# A nanobody against a yeast glutaredoxin domain

The target, a glutaredoxin domain-containing protein from Saccharomycetales: MASVTYLKKAQAYIDNNQYFAISKSWCPDCHYLVAILKKYGVLNKFEILELDKLKDQKEAFELEKAFTQLSGRKWVPTIWANGKYFGTEQDLKKYESLDQTEEIFKKNGLL

The starting nanobody: EVQLVESGGGVVQPGGSLRLSCAASGFTFSDYTGYWYRQAAGIERELIAAINTLGIAGYVDSVKGRFTISRDNSENTMYLQMNSLRAEDTGLYYCATRNARKSYDEIDYWGQGTLVTVSS

Co-folded model of the target and the binder:
Amino acid sequence: MASVTYLKKAQAYIDNNQYFAISKSWCPDCHYLVAILKKYGVLNKFEILELDKLKDQKEAFELEKAFTQLSGRKWVPTIWANGKYFGTEQDLKKYESLDQTEEIFKKNGLL
Amino acid sequence: EVQLVESGGGVVQPGGSLRLSCAASGFTFSDYTGYWYRQAAGIERELIAAINTLGIAGYVDSVKGRFTISRDNSENTMYLQMNSLRAEDTGLYYCATRNARKSYDEIDYWGQGTLVTVSS
């Protein structure tokens, strides 16, 4: 269970960035997210927090617990848009297979 | 019976290359994310590379540009090509797998390890 301090910090990342994701630099699924964001020309609109690259790894652990509590799942990448849970790379894979990604991005103000 | 069996370890000089193999049996390898970990003496086992079910790879900084993870799902095998080897790469190398639908840090299966020694 995440502390109130780290829940507030995690929520601030989500609230202060219109398009936000948590990530780990070694993660292949996070690389997929970046590739899709590049494909649609929207990578520069995202704040992506690489948890494994934070200088304070005790803080990174507590932040990951907080993001897990807020999303309901321990997963990278996890994406929020407009202050609300958006999904993961698995959702983007689904949208790509159904040719729905552009429509979904327009709906969320990304395009 | 589930097995992961590493092979290809050995002794090599600095600057040399080795190719490790991880043969999987007893499960549907194509549904699993593959990992290589290594463990030097006196140090905790560390992740060095990962490859997802789509074949997309990721690496930690200490091996990026020198090591290449790959998989052949038709052969139920994962590989690690290690180039430009350094003394600090010495250690026991483990393959590991996780079902792609589980949390990313929940390893299902581990191999027994293959030893890589980089010395002059």
């Amino acid at each position: 269970m995440a502390s109130v301090t780290y829940l507030k910090k995690a929520q601030a990342y989500i609230d202060n960035n219109q398009y936000f994701a948590i990530s780990k630099s070694w993660c292949p699924d996070c690389h997929y997210l970046v590739a899709i964001l590049k494909k649609y020309g929207v990578l520069n609109k995202f704040e992506i927090l690489e948890l494994d690259k934070l200088k304070d790894q005790k803080e990174a652990f507590e932040l990951e617990k907080a993001f897990t509590q807020l999303s309901g799942r321990k997963w990278v990448p996890t994406i929020w848009a407009n202050g609300k849970y958006f999904g993961t790379e698995q959702d983007l894979k689904k949208y790509e297979s159904l040719d729905q990604t552009e429509e979904i991005f327009k709906k969320n103000g990304l395009l | 019976e589930v097995q992961l069996v590493e092979s290809g370890g050995g002794v090599v000089q600095p600057g040399g290359s080795l190719r490790l193999s991880c043969a999987a049996s007893g499960f549907t390898f194509s549904d699993y994310t593959g990992y290589w970990y290594r463990q030097a003496a006196g140090i905790e086992r560390e992740l060095i590379a990962a490859i997802n079910t789509l074949g997309i790879a990721g690496y930690v900084d200490s091996v990026k540009g020198r090591f290449t993870i790959s998989r052949d799902n038709s052969e139920n095998t994962m590989y690690l090509q290690m180039n430009s080897l350094r003394a600090e790469d010495t250690g026991l190398y483990y393959c590991a797998t996780r079902n792609a639908r589980k949390s990313y840090d929940e390893i299902d299966y581990w191999g027994q390890g293959t030893l890589v020694t980089v010395s002059s």

The target site combines loop residues, including Lys24, Trp26 and Arg73 to Val76, with helical ones, including Pro28, Asp29, His31, Tyr32, Glu64, Gln90 and Lys93. Numbering is sequential along each chain, not an antibody scheme.

All structures and outcomes are computed, with no experiment behind them. Each mutant makes several binder edits to the running best, so no single edit's effect is isolated. Edits are kept only if the mutant takes its place.

## CDR2 and the Pro28 helix

Carrying I56Y, N99D and A100S, the modelled complex appears more stable than the starting one. In CDR2, Tyr56 keeps isoleucine's contacts with target Pro28 and Tyr32 and adds His31 and Ala35, plausibly because its ring covers more helix. In CDR3, Ser100 gains a backbone hydrogen bond to target Gln90, while Asp99 makes no lasting contact. All three edits carry forward.

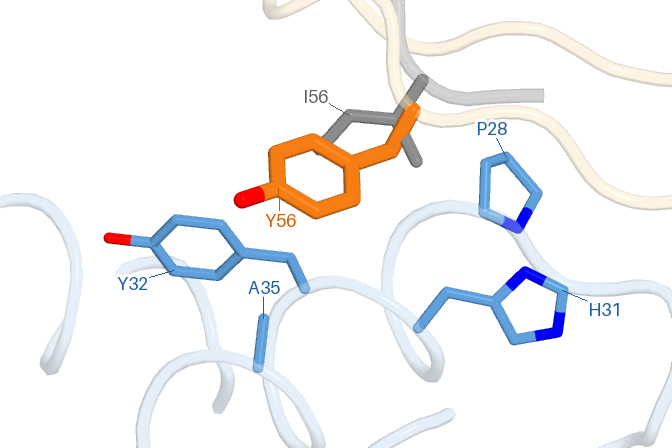
I56Y beside target Pro28, His31, Tyr32 and Ala35, with the old side chain gray, the new orange and the target blue. In every panel, a dashed line is a polar contact in that particular model; the text counts only contacts that most of the models share.

The A57L, G58S, R101K mutant is predicted to bind far worse. Leu57 keeps the backbone bond to target His31, and Ser58 adds a hydrogen bond to target Trp26. The cost may lie in CDR3, where position 101 loses its backbone bond to target Arg73 and Arg98 leaves target Trp75.

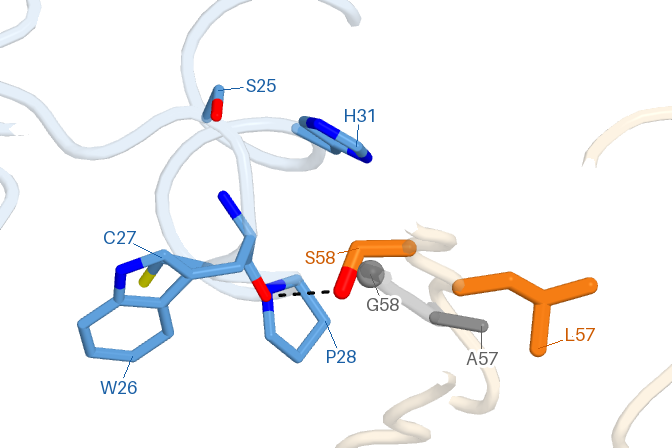
G58S and A57L near target Trp26, Pro28 and His31.

The G58E, R98S, R101P mutant is set against the running best, and its predicted binding is far inferior. No reliable pose emerges. Glutamate may crowd target Trp26 and Pro28, and proline may distort the backbone that bonded to target Arg73.

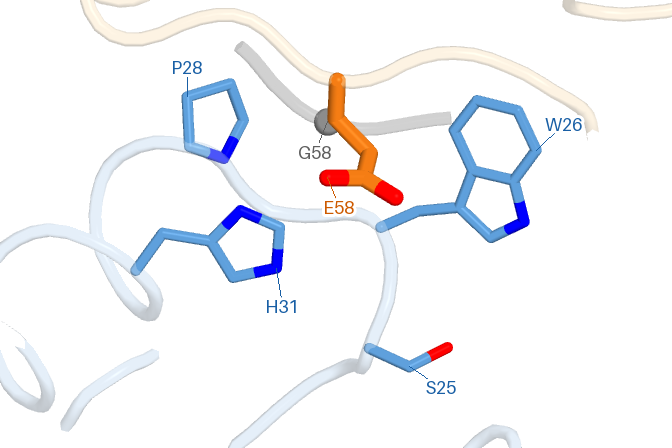
G58E near target Trp26, Pro28 and His31.

## CDR2 and CDR3 across the site

With A50Y, L54Y and Y104N, the binder is a much weaker predicted hit. Its placement is uncertain, but asparagine probably cannot replace Tyr104, which hydrogen-bonds to target Lys24 and Glu64 and rests against Trp26, Lys74, Trp75 and Val76.

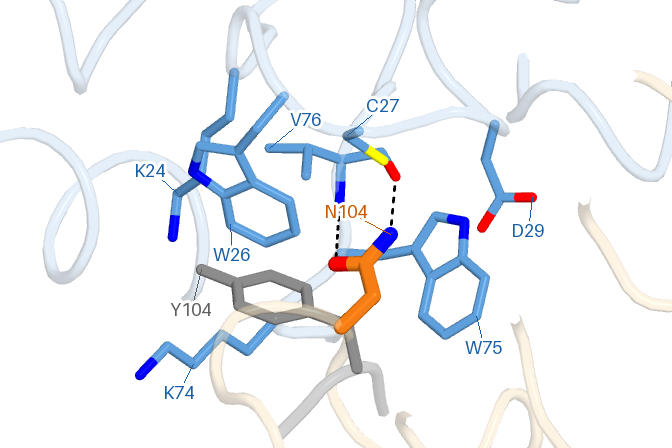
Y104N among target Lys24, Trp26 and Lys74 to Val76.

L54I, Y56F, G58P and R98Y are estimated to diminish binding greatly. The pose shifts: position 54 leaves target Tyr32, position 56 leaves Pro28, and position 98 trades Trp75 for Trp26. New packing on target Pro28 apparently cannot repay the lost bonds to target His31, Lys53 and Gln90.

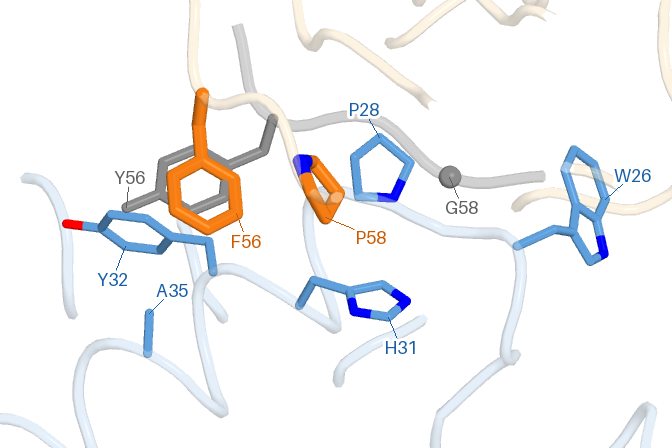
Y56F and G58P near target Pro28, His31 and Tyr32.

For L54F, Y56K, Y104E and D105M, the computed verdict is strongly destabilizing. There is no dependable pose, but methionine cannot keep Asp105's salt bridge to target Lys74, and Glu104 could be repelled by target Glu64.

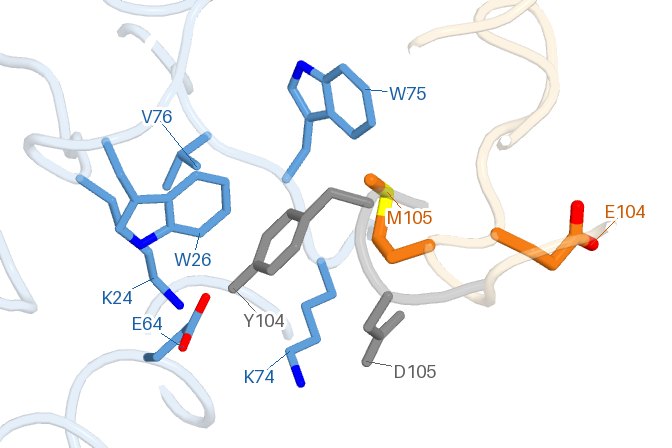
Y104E and D105M laid onto the earlier pose, near target Glu64 and Lys74.

Carrying I51R, N52S and Y56Q, the modelled complex appears far less stable. The shorter Ser52 loses the hydrogen bond to target Asp29, and Gln56 misses target Ala35. CDR3 also gives up backbone bonds to target Arg73 and Gln90.

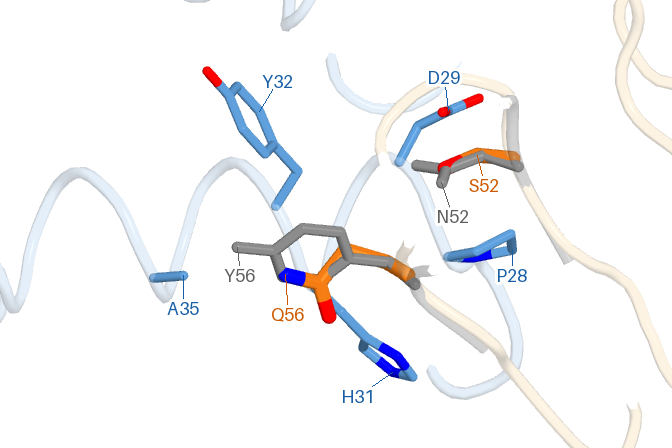
Y56Q and N52S near target Pro28, Asp29 and Ala35.

The A50M, Y59F, R101H, K102T mutant is predicted to bind much worse. Met50 adds packing against target Trp26, and the backbone bond to target Arg73 passes from position 101 to 102. These contacts do not explain the drop.

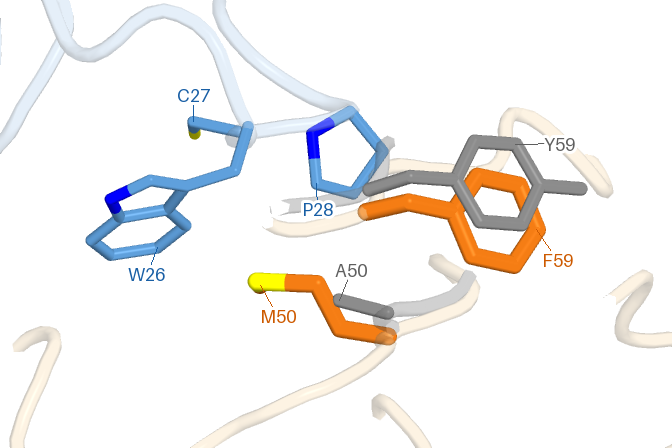
A50M and Y59F near target Trp26, Cys27 and Pro28.

Set against the running best, the N52V, A57L, Y59L, D105Q mutant shows far inferior predicted binding. It has no trustworthy pose. Valine lacks the amide that bonded to target Asp29, and glutamine lacks the charge that paired with target Lys74; either loss may matter.

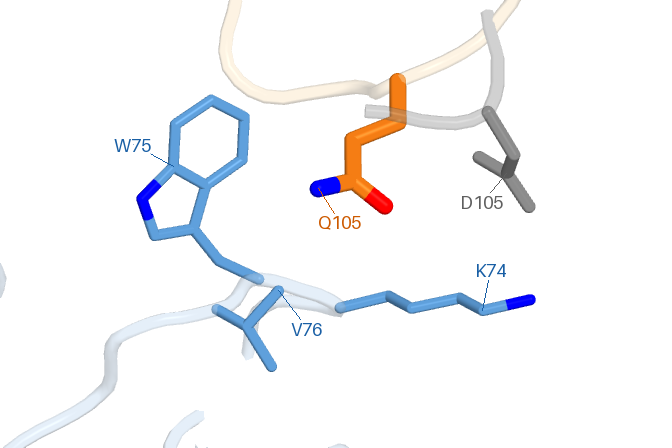
D105Q laid onto the earlier pose, near target Lys74 to Val76.

With N52T, R98T and S103T, the binder is a far weaker predicted hit. The pose is unresolved. Threonine may be too short to reach target Asp29 from position 52, or target Trp75 from position 98.

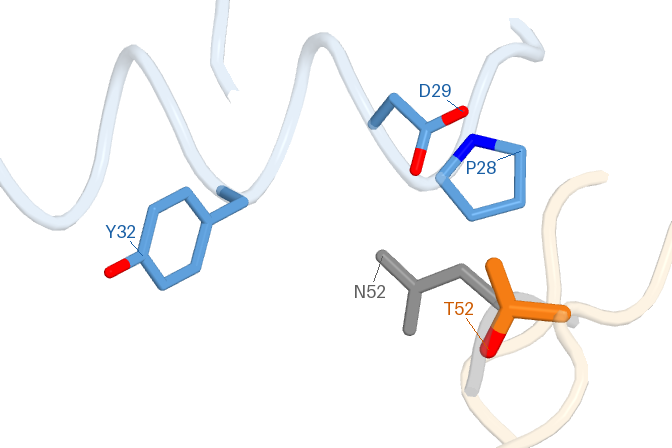
N52T near target Pro28, Asp29 and Tyr32.

A50I, Y56S and Y104F are estimated to reduce binding sharply. Without a reliable pose, we can only infer why: Ile50 may crowd target Pro28, Ser56 has no ring to cover the helix, and Phe104 has no hydroxyl for target Lys24 and Glu64.

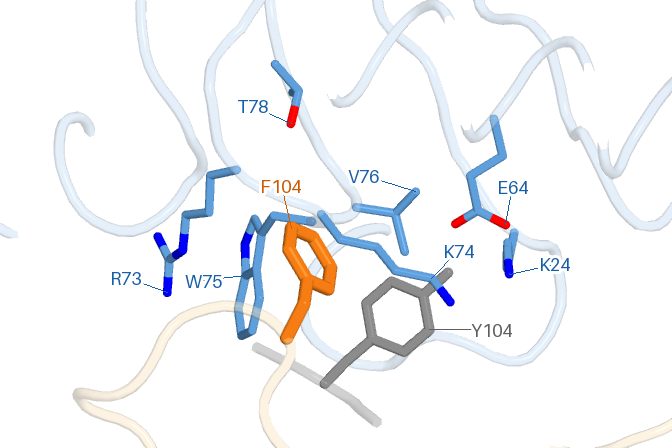
Y104F laid onto the earlier pose, near target Lys24, Glu64 and Trp75.

## CDR1 and the interface margins

For Y32H, A57V and D108E, the computed verdict is stabilizing. Val57 keeps the backbone bond to target His31, binder His32 and Glu108 make no steady contact, and Tyr104 loses its packing on target Lys74. The contacts leave the gain unexplained. All three edits carry forward.

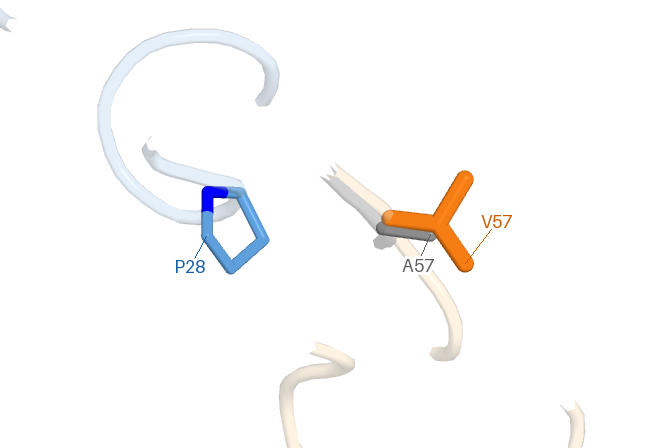
A57V near target Pro28.

Carrying D31S, G34L, T53S and R98I, the modelled complex appears more stable than the running best. Ile98 stays against target Trp75, a suitable hydrophobic partner, but gives up the salt bridge Arg98 had been making with target Asp29. Ser100 and Lys102 gain backbone bonds to target Arg73, and Tyr104 now also lies against target Glu64. Binder Ser31 and Leu34 have no steady target contact, so any effect of theirs is probably indirect. All four edits carry forward.

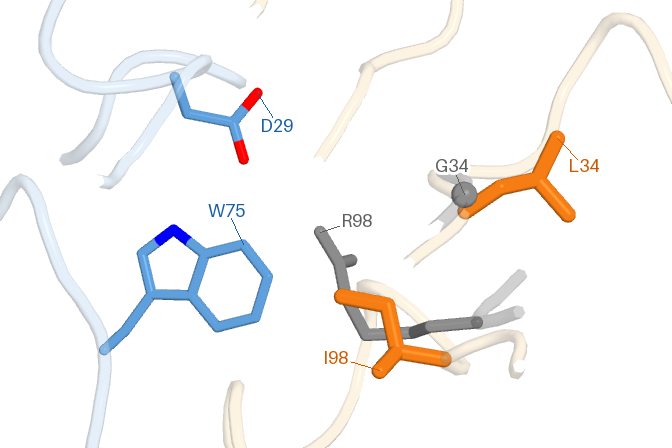
R98I and G34L with target Asp29 and Trp75.

## The Arg73 loop and Lys93

The A50I, S100D, K102W, S103Q mutant is predicted to bind far worse. It docks differently, with Ile50 on target Gln57 and Phe61 instead of Pro28. Gln103 bonds to the backbone of target Val76, but positions 100 and 102 lose their bonds to the target.

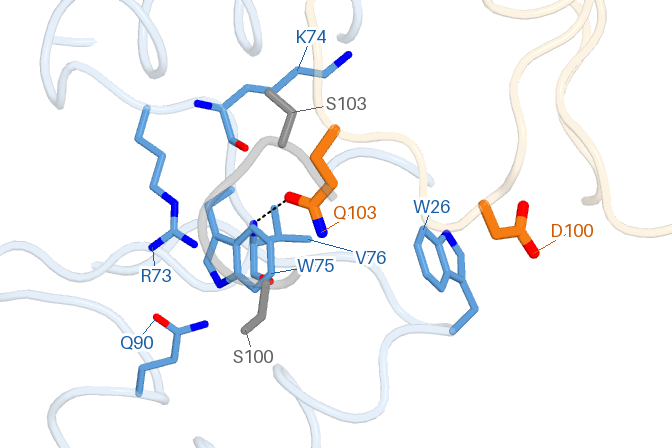
S103Q and S100D with target Trp26, Arg73, Trp75 and Val76.

Set against the running best, the L54V, Y59W, R101F mutant has much poorer predicted binding. Val54 still meets target Tyr32 and Lys93, and the new aromatic rings only graze the target. Tyr104, however, loses its packing on target Glu64 and a backbone bond with target Lys74, suggesting an indirect disturbance.

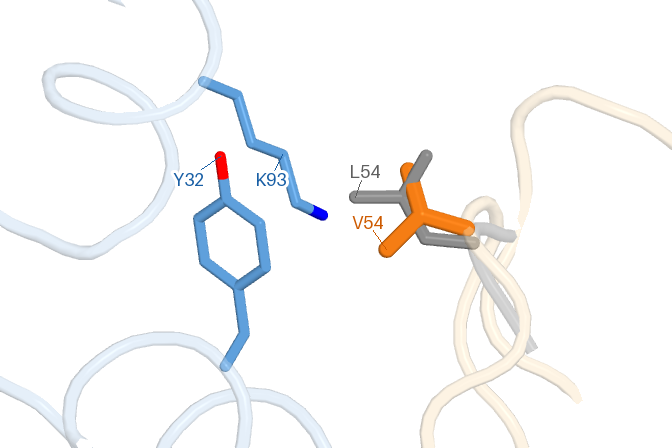
L54V beside target Tyr32 and Lys93.

With L54H, K102T and D105N, the binder is a much weaker predicted hit. His54 hydrogen-bonds to target Lys93, and Asn105 to target Lys24 and Glu64. These gains seem too small to offset the lost salt bridge to target Lys74 and backbone bonds to Arg73, Lys74 and Gln90.

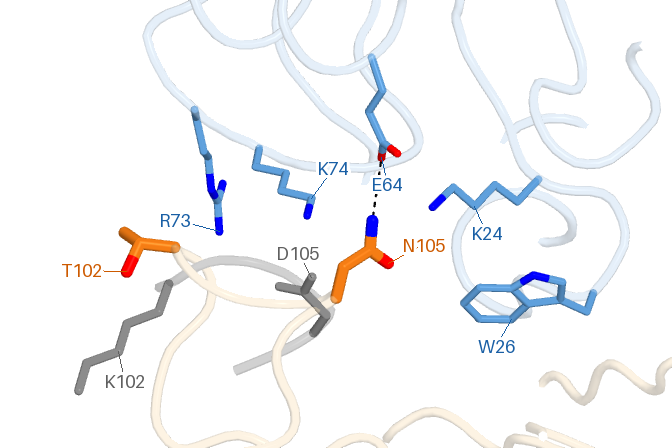
D105N and K102T near target Lys24, Glu64, Arg73 and Lys74.

T33S, S53R, Y59H and Y104F are estimated to weaken binding greatly. Phe104 retains only its contact with target Trp26, suggesting that tyrosine's hydroxyl helps seat the whole ring. Arg53 also brings positive charge close to target Lys93.

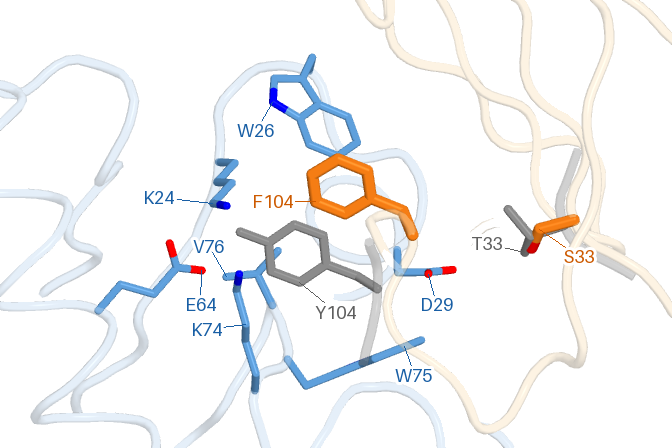
Y104F and T33S with target Lys24, Trp26, Asp29 and Glu64.

For G58M, R101D and D105E, the computed verdict is strongly destabilizing. The longer Glu105 forms salt bridges with target Lys24 and Lys74 but approaches Glu64, which may repel it. Framework Asp61 loses its salt bridge to target Lys53, and Ser100 its bond to target Gln90.

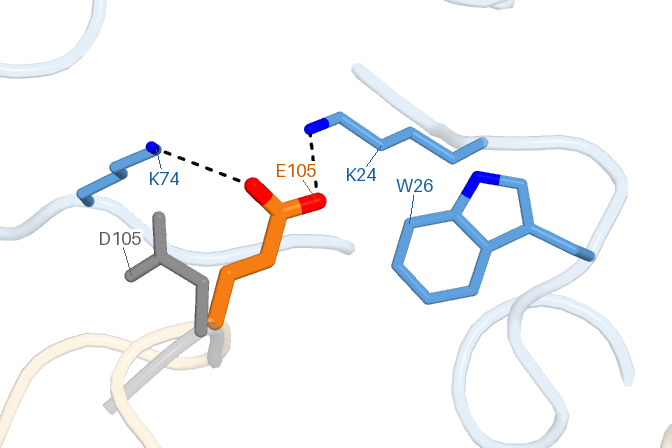
D105E near target Lys24, Trp26 and Lys74.

## The whole interface

The overall best carries D31S, Y32H, G34L, T53S, I56Y, A57V, R98I, N99D, A100S and D108E. Its interface is confidently modelled, and it is predicted to bind far better than the start.

Its sequence: EVQLVESGGGVVQPGGSLRLSCAASGFTFSSHTLYWYRQAAGIERELIAAINSLGYVGYVDSVKGRFTISRDNSENTMYLQMNSLRAEDTGLYYCATIDSRKSYDEIEYWGQGTLVTVSS

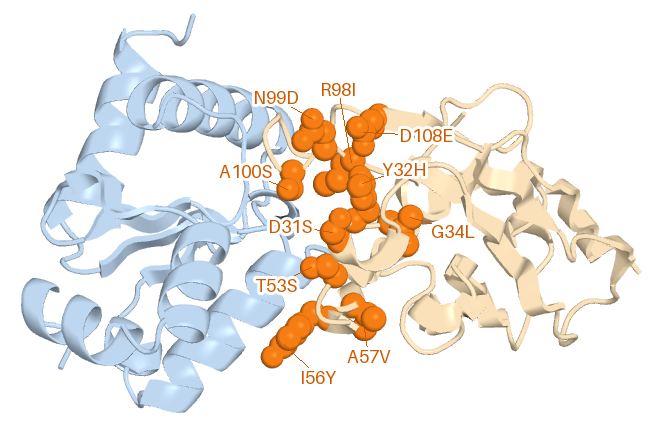
The final complex, with the target pale blue, the binder pale orange and the changed side chains as orange spheres.

In CDR3, the predictions favor Tyr104, offering a ring to target Trp26 and Trp75 and a hydroxyl to Lys24 and Glu64. They also favor the short acid Asp105 opposite target Lys74, a side chain at 98 that packs against target Trp75, and backbone bonds to target Arg73 and Gln90.

In CDR2, they favor Tyr56 along the target helix, Asn52 bonding to target Asp29, Leu54 against target Tyr32 and Lys93, and a backbone bond from position 57 to target His31. From the framework, Leu47 meets target Trp26 and Asp61 pairs with target Lys53.

With the caution that edits always come in groups, the predictions argue against enlarging binder Ala50 or Gly58, replacing Arg101, removing Tyr104's hydroxyl, or placing like charges near target Glu64 and Lys93.